# Interface edits in a minibinder for a WXG100 protein

The target was a WXG100 family type VII secretion target from Umezawaea.

Target sequence: MAPTYAFNFQIADSVRDTMASCTRAVLDQLDDLDTMATSSMAGWDGAAREAYAVHKANWDSAAARMPEALGRVEAALHEISGGYLKVEHYAHGMWL

Starting minibinder: GSKLSKETIANALIALDVIPKGDDKDVRSLLYSAIGVFAIENGEPDLEEEVRRRVDEDLPDDPELRESFEFLLRLVKAKAAA

Predicted structure:
């Protein structure tokens, strides 16, 4: 029998670390690309530079919102785990 | 830049399954982008195709987010080809 609820708790901790790592990796990639775009001004036309700036601003905004999203993910995972724990606790209380 | 592990990517895919689809579309797009960058940098074409499929399924009505995702992957491929 697989301990599904115990696995969900471990997934919650891993998800927190994963979302932080993914955010850092994307932001680092964007910084690398921004450095390349700045160094290669003759290689990018103005429309490409404007598109890049818009997309980068949007990703910076998403990264800034990552802590709020993480809180909602953790809450969702807790509801799954809490529901299991509530059911187990309720059944245990009936036997007391 | 920072490199992600295969284990982190697997957990990112799990995280994407848990995040409610009506919420945090920009955050989910960022997670898809991280997976896509990993796939390109590590020569994982099956993973790249899978993440593109997931983006098409998750963000069908968000052309700005889809364009941002494709733009980043296009630039990363160009960087890798240089």
């Amino acid at each position: 029998m697989a301990p599904t609820y115990a696995f969900n708790f471990q997934i919650a901790d891993s998800v927190r670390d994963t979302m932080a790592s993914c955010t850092r990796a994307v932001l680092d990639q964007l910084d690398d690309l921004d450095t390349m775009a700045t160094s290669s001004m003759a290689g990018w036309d103005g429309a490409a530079r404007e598109a890049y700036a818009v997309h980068k601003a949007n990703w910076d905004s998403a990264a800034a919102r990552m802590p709020e999203a993480l809180g909602r993910v953790e809450a969702a995972l807790h509801e799954i785990s809490g529901g299991y724990l509530k059911v187990e606790h309720y059944a245990h209380g009936m036997w007391l | 830049g920072s490199k992600l592990s295969k284990e982190t990517i697997a957990n990112a895919l799990i995280a994407l399954d848990v995040i409610p689809k009506g919420d945090d579309k920009d955050v989910r797009s960022l997670l898809y982008s991280a997976i896509g960058v990993f796939a390109i940098e590590n020569g994982e074409p099956d993973l790249e195709e899978e993440v593109r499929r997931r983006v098409d399924e998750d963000l069908p009505d968000d052309p700005e987010l889809r364009e941002s995702f494709e733009f980043l992957l296009r630039l990363v491929k160009a960087k890798a080809a240089a």

All structures and binding outcomes described here were predicted by computation, and none was measured.

## 1. Ile19Leu, Glu41Arg and Lys79Arg

According to the structural model, Ile19Leu, Glu41Arg and Lys79Arg together increased binding. Position 41, in the binder's second helix, exchanged a hydrogen bond to target Gln29 for a salt bridge with target Asp32. Arg79 gave up the lysine's links to both residues but stayed against target Met36, while Leu19 still met target Val73. The pose shifted, and no single edit could be credited. This mutant became the working design.

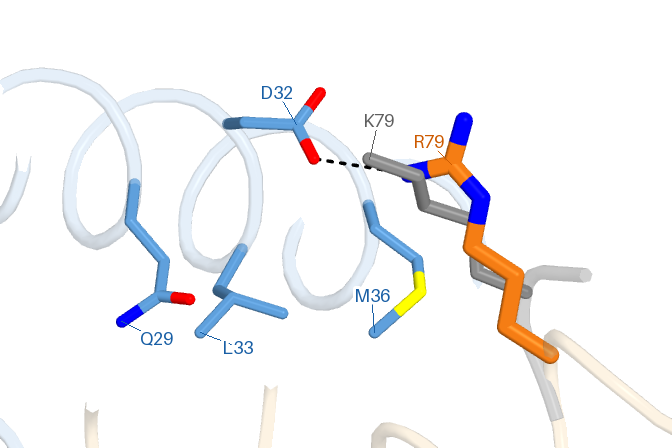
Lys79Arg near target Gln29, Asp32 and Met36, with the old side chain gray, the new one orange and target residues blue. Dashes in these pictures mark polar contacts in a single prediction; the discussion ignores those that don't recur across predictions.

## 2. Ala10Asp, Asp26Glu and Phe71Glu

With Ala10Asp, Asp26Glu and Phe71Glu, predicted affinity fell sharply. Phe71, in the fourth helix, had rested on target Trp44, Tyr52, His55 and Trp59, whereas glutamate reached only His55 in an altered pose. A charge probably suited this aromatic patch poorly. Glu26 preserved the salt bridge to target Arg65, and Asp10 made no lasting contact.

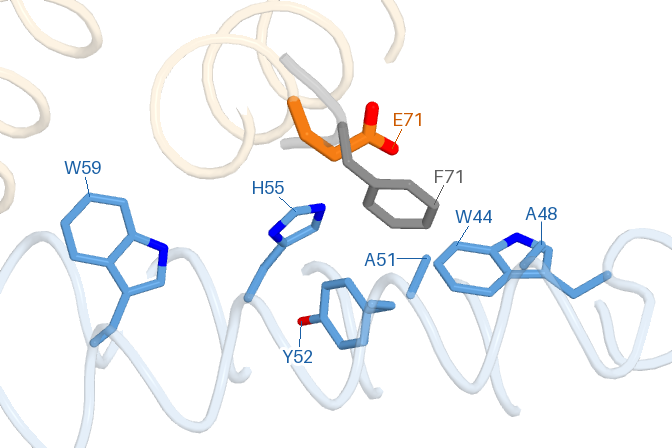
Phe71Glu beside target Trp44, Tyr52, His55 and Trp59.

## 3. Asn11Tyr, Leu30Tyr and Leu72Phe

With Asn11Tyr, Leu30Tyr and Leu72Phe in place, binding was likely to be much poorer. Tyr11 lost the asparagine's hydrogen bond to target Thr18, and Tyr30 occupied the leucine's largely nonpolar site around target Val26, Trp59 and Met66. Both Tyr11 and Phe72 touched more of the target than their predecessors, so broader contact evidently did not ensure a better fit.

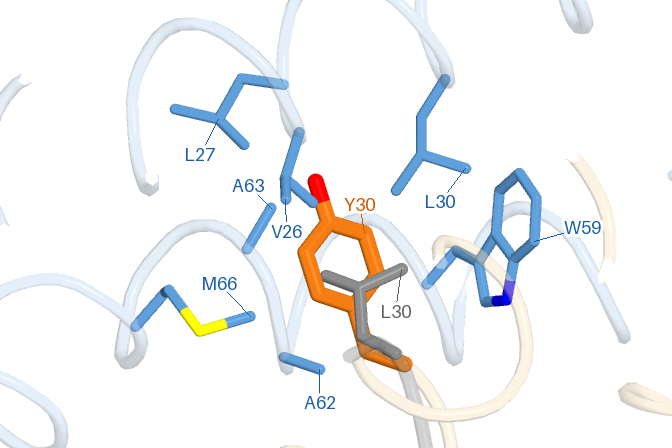
Leu30Tyr among target Val26, Leu30, Trp59 and Met66.

## 4. Val27Ile, Ser68Ile and Phe71Gln

The model indicated that Val27Ile, Ser68Ile and Phe71Gln greatly decreased binding. No reliable complex emerged, leaving only the old contacts to interpret. Val27 had lain against target Arg65, Met66 and Ala69. Ser68 had formed a hydrogen bond to target His55, which an isoleucine side chain cannot do, and glutamine removed the ring at position 71.

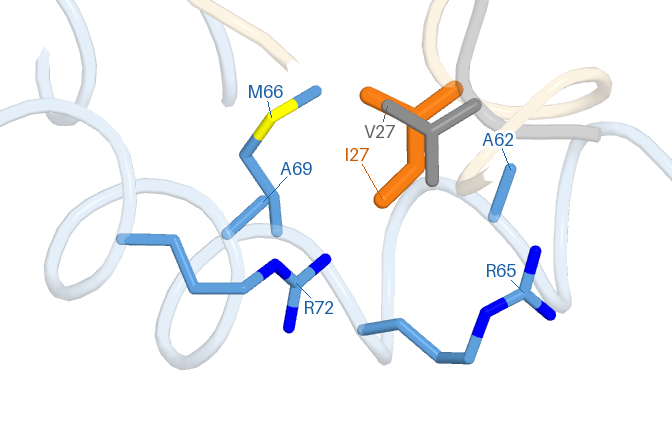
Val27Ile near target Arg65, Met66 and Ala69.

## 5. Asp24Gly, Leu31Pro and Leu47Ala

After Asp24Gly, Leu31Pro and Leu47Ala, affinity was expected to drop steeply. The binder could not be placed with confidence. Glycine removed a loop carboxylate that had paired with target Arg65 and Arg72, and alanine shortened a side chain touching target Trp95. Proline replaced a leucine lying on target Met66 and may also have distorted the second helix.

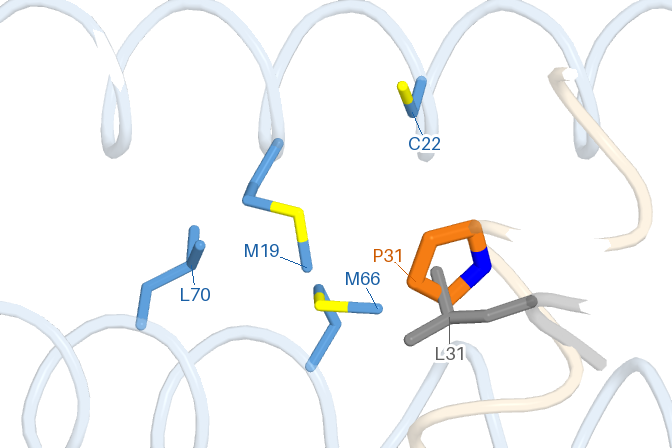
Leu31Pro near target Met19, Cys22 and Met66.

## 6. Gly1Ser, Leu30Phe and Val37Leu

Binding was likely to be poorer with Gly1Ser, Leu30Phe and Val37Leu. Phe30 retained most of the leucine's neighbours but traded target Leu30 for Thr23, suggesting that the ring sat differently. Leu37 still met target Gln29, and position 1 stayed free of stable contacts. Elsewhere, binder Arg41 lost its salt bridge.

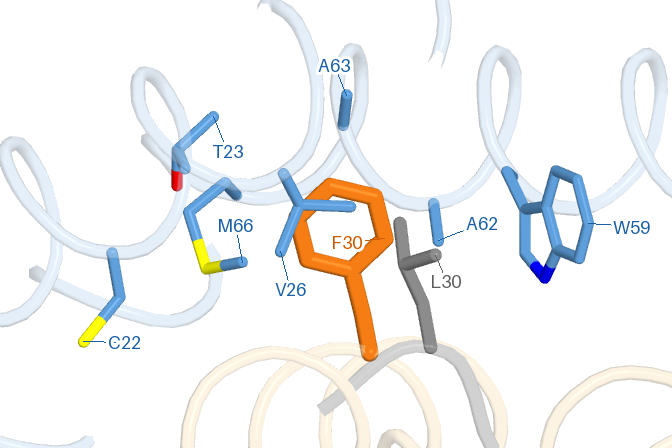
Leu30Phe among target Thr23, Val26, Trp59 and Met66.

## 7. Glu7Asp, Leu31Ala and Phe38Ala

In the structural model, Glu7Asp, Leu31Ala and Phe38Ala decreased binding. Ala31 only grazed target Met66, against which leucine had packed, so lost hydrophobic contact was a plausible cause. Asp7 lost a marginal contact with target Thr18. Position 38 had no stable target contact before or after, although an effect on the binder's fold remained possible.

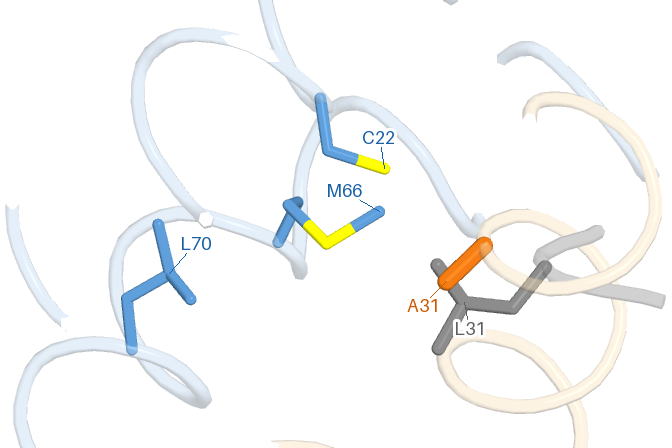
Leu31Ala near target Cys22, Met66 and Leu70.

## 8. Ser2Arg, Leu19Ile and Asn42His

Given Ser2Arg, Leu19Ile and Asn42His, affinity was predicted to increase. Arg2, in the N-terminal loop, brushed target Asp28, Gln29 and Asp32, where its positive charge may have complemented the acidic surface. The restored Ile19 still lay on target Val73, and His42 made no persistent contact. Binder Ser68 gained a hydrogen bond to target Asn58. These modest changes did not clearly explain the gain, but the mutant became the working design.

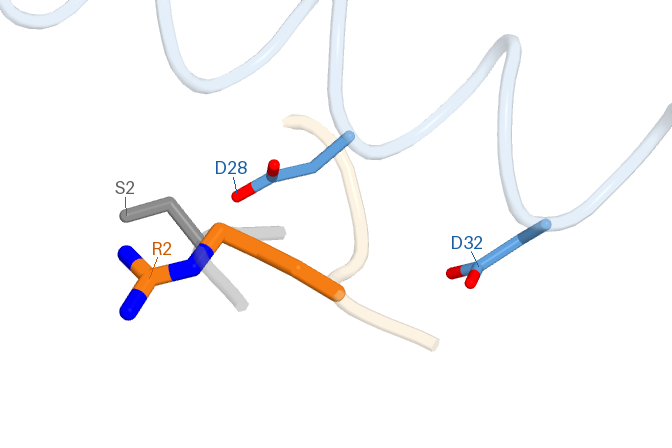
Ser2Arg near target Asp28 and Asp32, with the old binder superimposed on the new pose.

## 9. Gly1Ala, Val27Ile and Leu30Met

With Gly1Ala, Val27Ile and Leu30Met, binding was likely to be far poorer. Ile27 additionally reached target Ala62, while Met30 gained target Thr23 and Trp59 but left target Leu30. Ala1 had no stable partner. The binder shifted and its first helix lost contacts with target Met19 and Cys22, perhaps because the reshaped second helix seated differently.

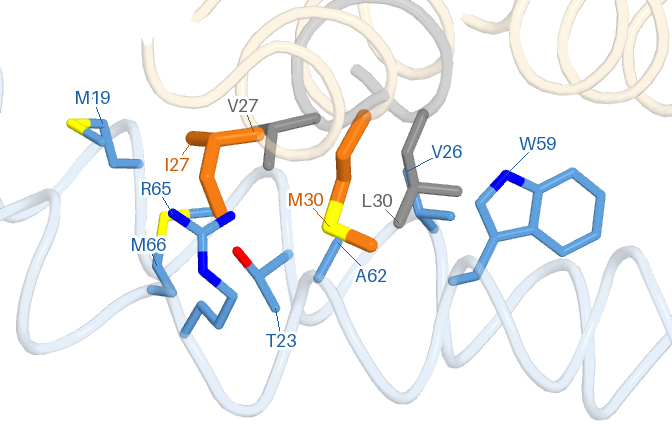
Leu30Met and Val27Ile near target Val26, Trp59, Ala62 and Met66.

## 10. Lys3Gln, Ser68Ile and Phe71Leu

According to the model, Lys3Gln, Ser68Ile and Phe71Leu strongly decreased binding. No dependable pose was found. Lys3 had scarcely met target Gln29, so the fourth helix seemed the likelier source of the loss. Ile68 could not reproduce the serine's hydrogen bonds to target His55 and Asn58, and Leu71, although hydrophobic, lacked a flat ring to offer the aromatic patch.

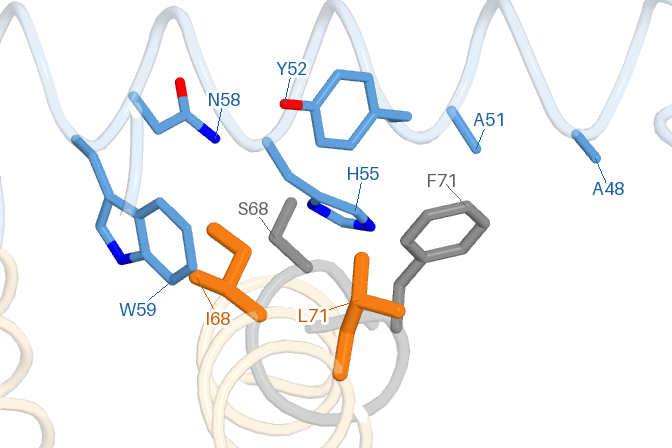
Ser68Ile and Phe71Leu near target Tyr52, His55, Asn58 and Trp59.

## 11. Gly1Met, Asn11Gln and Ser68Leu

Following Gly1Met, Asn11Gln and Ser68Leu, affinity was expected to decrease greatly. The modelled complex was again uncertain. Gly1 had lacked a stable contact, whereas Asn11 had lain against target Thr18, Met19 and Cys22. Leucine, like isoleucine, put nonpolar bulk in place of the Ser68 hydroxyl, this time with Phe71 intact. This suggested a need for a small polar residue, although Gln11 may have contributed.

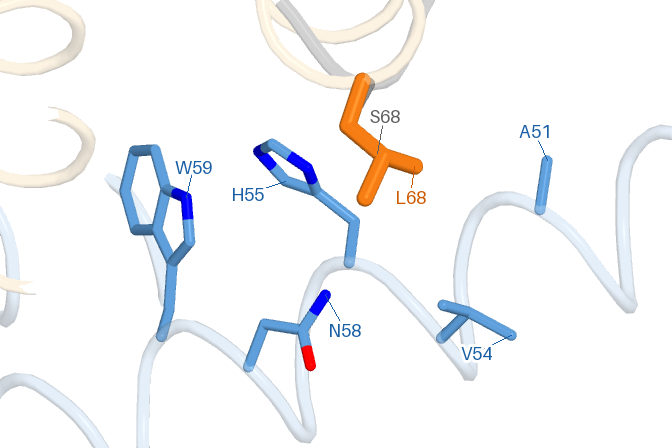
Ser68Leu beside target His55, Asn58 and Trp59.

## 12. Leu30Phe, Phe71His and Arg79Ser

Binding was likely to be much poorer once Leu30Phe, Phe71His and Arg79Ser were made. The prediction gave no trustworthy arrangement of the chains. Histidine offered the target's aromatic patch a smaller, more polar ring, and serine was probably too short to reach target Met36. Leu30Phe had accompanied a milder loss in mutant 6, so it was unlikely to be the whole explanation.

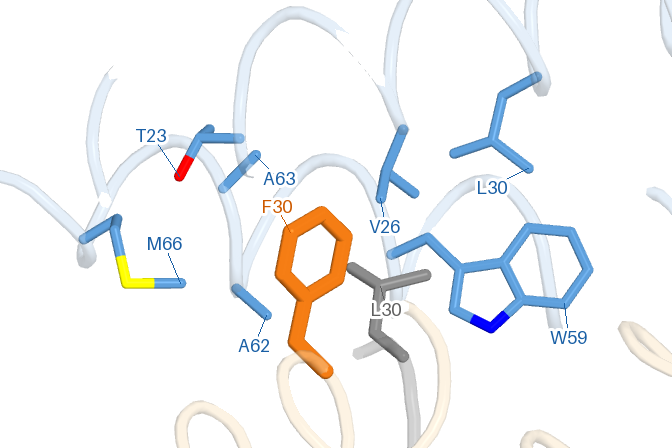
Leu30Phe near target Val26, Leu30, Trp59 and Met66.

## 13. Leu30Ile, Val37Ile and Arg79Ser

The structural model showed Leu30Ile, Val37Ile and Arg79Ser greatly decreasing binding. In a shifted pose, Ile30 lost target Val26 and Leu30 while gaining Thr23 and Trp59. Ile37 added target Val26, and Ser79 no longer reached target Met36. Since even leucine's isomer sat differently, shape may have mattered at position 30 as much as hydrophobicity.

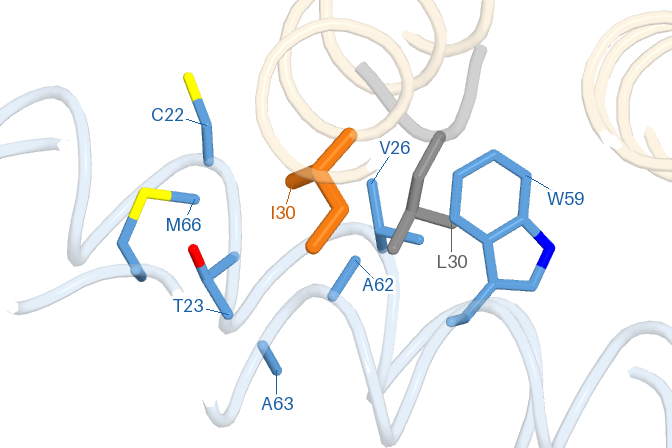
Leu30Ile among target Thr23, Val26, Trp59 and Met66.

## 14. Ala12Leu, Asp26Tyr and Leu72Val

With Ala12Leu, Asp26Tyr and Leu72Val, affinity was predicted to fall substantially. Tyr26 forfeited the salt bridge to target Arg65 and only skimmed that surface. Leu12 settled against target Cys22, and Val72 kept target Leu33 and Trp59. The lost charge pair was a plausible cause, though mutant 2 had retained it and also fared badly.

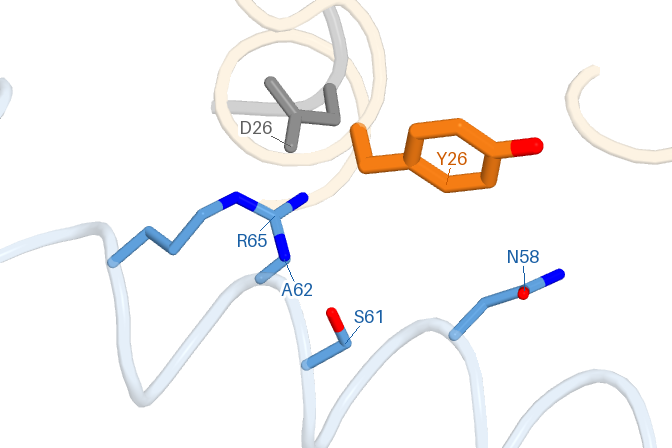
Asp26Tyr near target Asn58, Ala62 and Arg65.

## 15. Ala15Gly, Gly22Phe and Arg41Glu

Binding was likely to be better with Ala15Gly, Gly22Phe and Arg41Glu. Phe22 laid a ring against target Ala69 and Arg72 from a loop position that had made no stable contact. Glu41 restored the original hydrogen bond to target Gln29. Gly15 gave up the alanine's packing on target Met19 and Val73, perhaps letting the first helix resettle. In the new pose, binder Ala10 met target Tyr90 and Ala91, and binder Asn11 hydrogen-bonded to target Ser14. All three edits entered the working design.

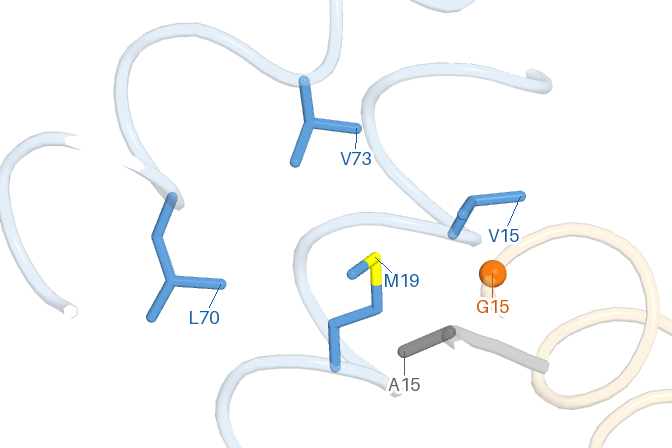
Ala15Gly near target Val15, Met19 and Val73.

## 16. Phe22Gln, Val37Phe and Leu47Val

According to the model, Phe22Gln, Val37Phe and Leu47Val markedly decreased binding. Gln22 lost the ring's contacts, and the bulkier Phe37 lay on target Gln29 and Leu33 instead of Ala25 and Val26. Val47 packed against target Trp95, but the pose moved and binder Asp17 lost its salt bridge to target Lys86. The result was consistent with a useful ring at position 22, without isolating it.

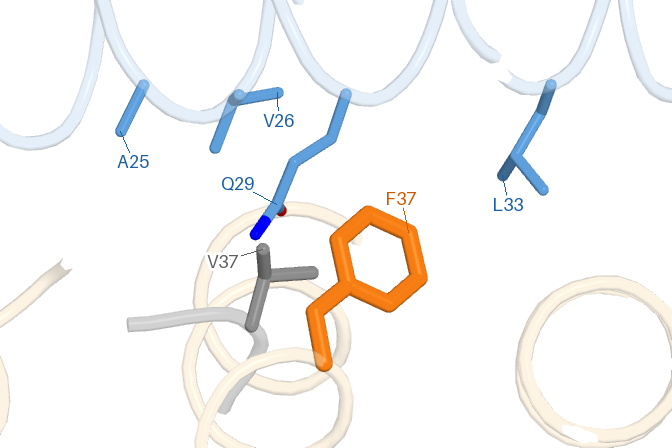
Val37Phe beside target Ala25, Val26, Gln29 and Leu33.

## The resulting design and the target's preferences

Mutant 15 was the best design overall, with a confidently modelled interface and far better predicted binding than the start. Its net edits were Ser2Arg, Ala15Gly, Gly22Phe, Asn42His and Lys79Arg.

Final sequence: GRKLSKETIANALIGLDVIPKFDDKDVRSLLYSAIGVFAIEHGEPDLEEEVRRRVDEDLPDDPELRESFEFLLRLVKARAAA

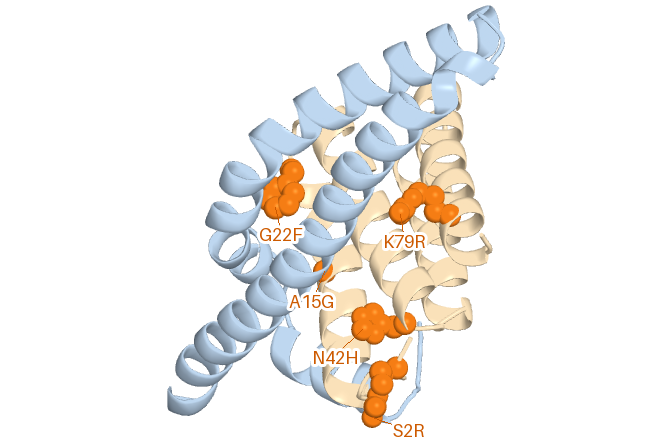
The whole final complex, with the target pale blue, the binder pale orange and side chains that differ from the start as orange spheres.

Because edits always came in groups, the preferences at individual positions remained inferences. The predictions favored a hydrophobic centre, with binder Leu30 and Leu31 on target Met66, and Leu30, Phe71 and Leu72 around target Trp59. Compact Val27 and Val37 flanked this centre, and Phe22 extended it to target Ala69 and Arg72. The binder's first helix added nonpolar contacts with target Tyr90 and Trp95 through Ile9, Ala10, Leu13 and Ile14.

Around these, the predictions favored short polar side chains, with binder Ser68 hydrogen-bonding to target His55 and Trp59, and Asn11 to target Ser14 and Thr18. Binder Asp17, Asp24 and Arg79 complemented the charges of target Lys86, Arg65 and Asp32, respectively, while Glu41 bonded to target Gln29.

The predictions disfavored every mutant that replaced binder Leu30 or Phe71, even conservatively. They also counted against nonpolar bulk at position 68, larger residues at 11, 27 and 37, alanine or proline at 31, serine at 79, and loss of the acidic side chain at 24 or 26.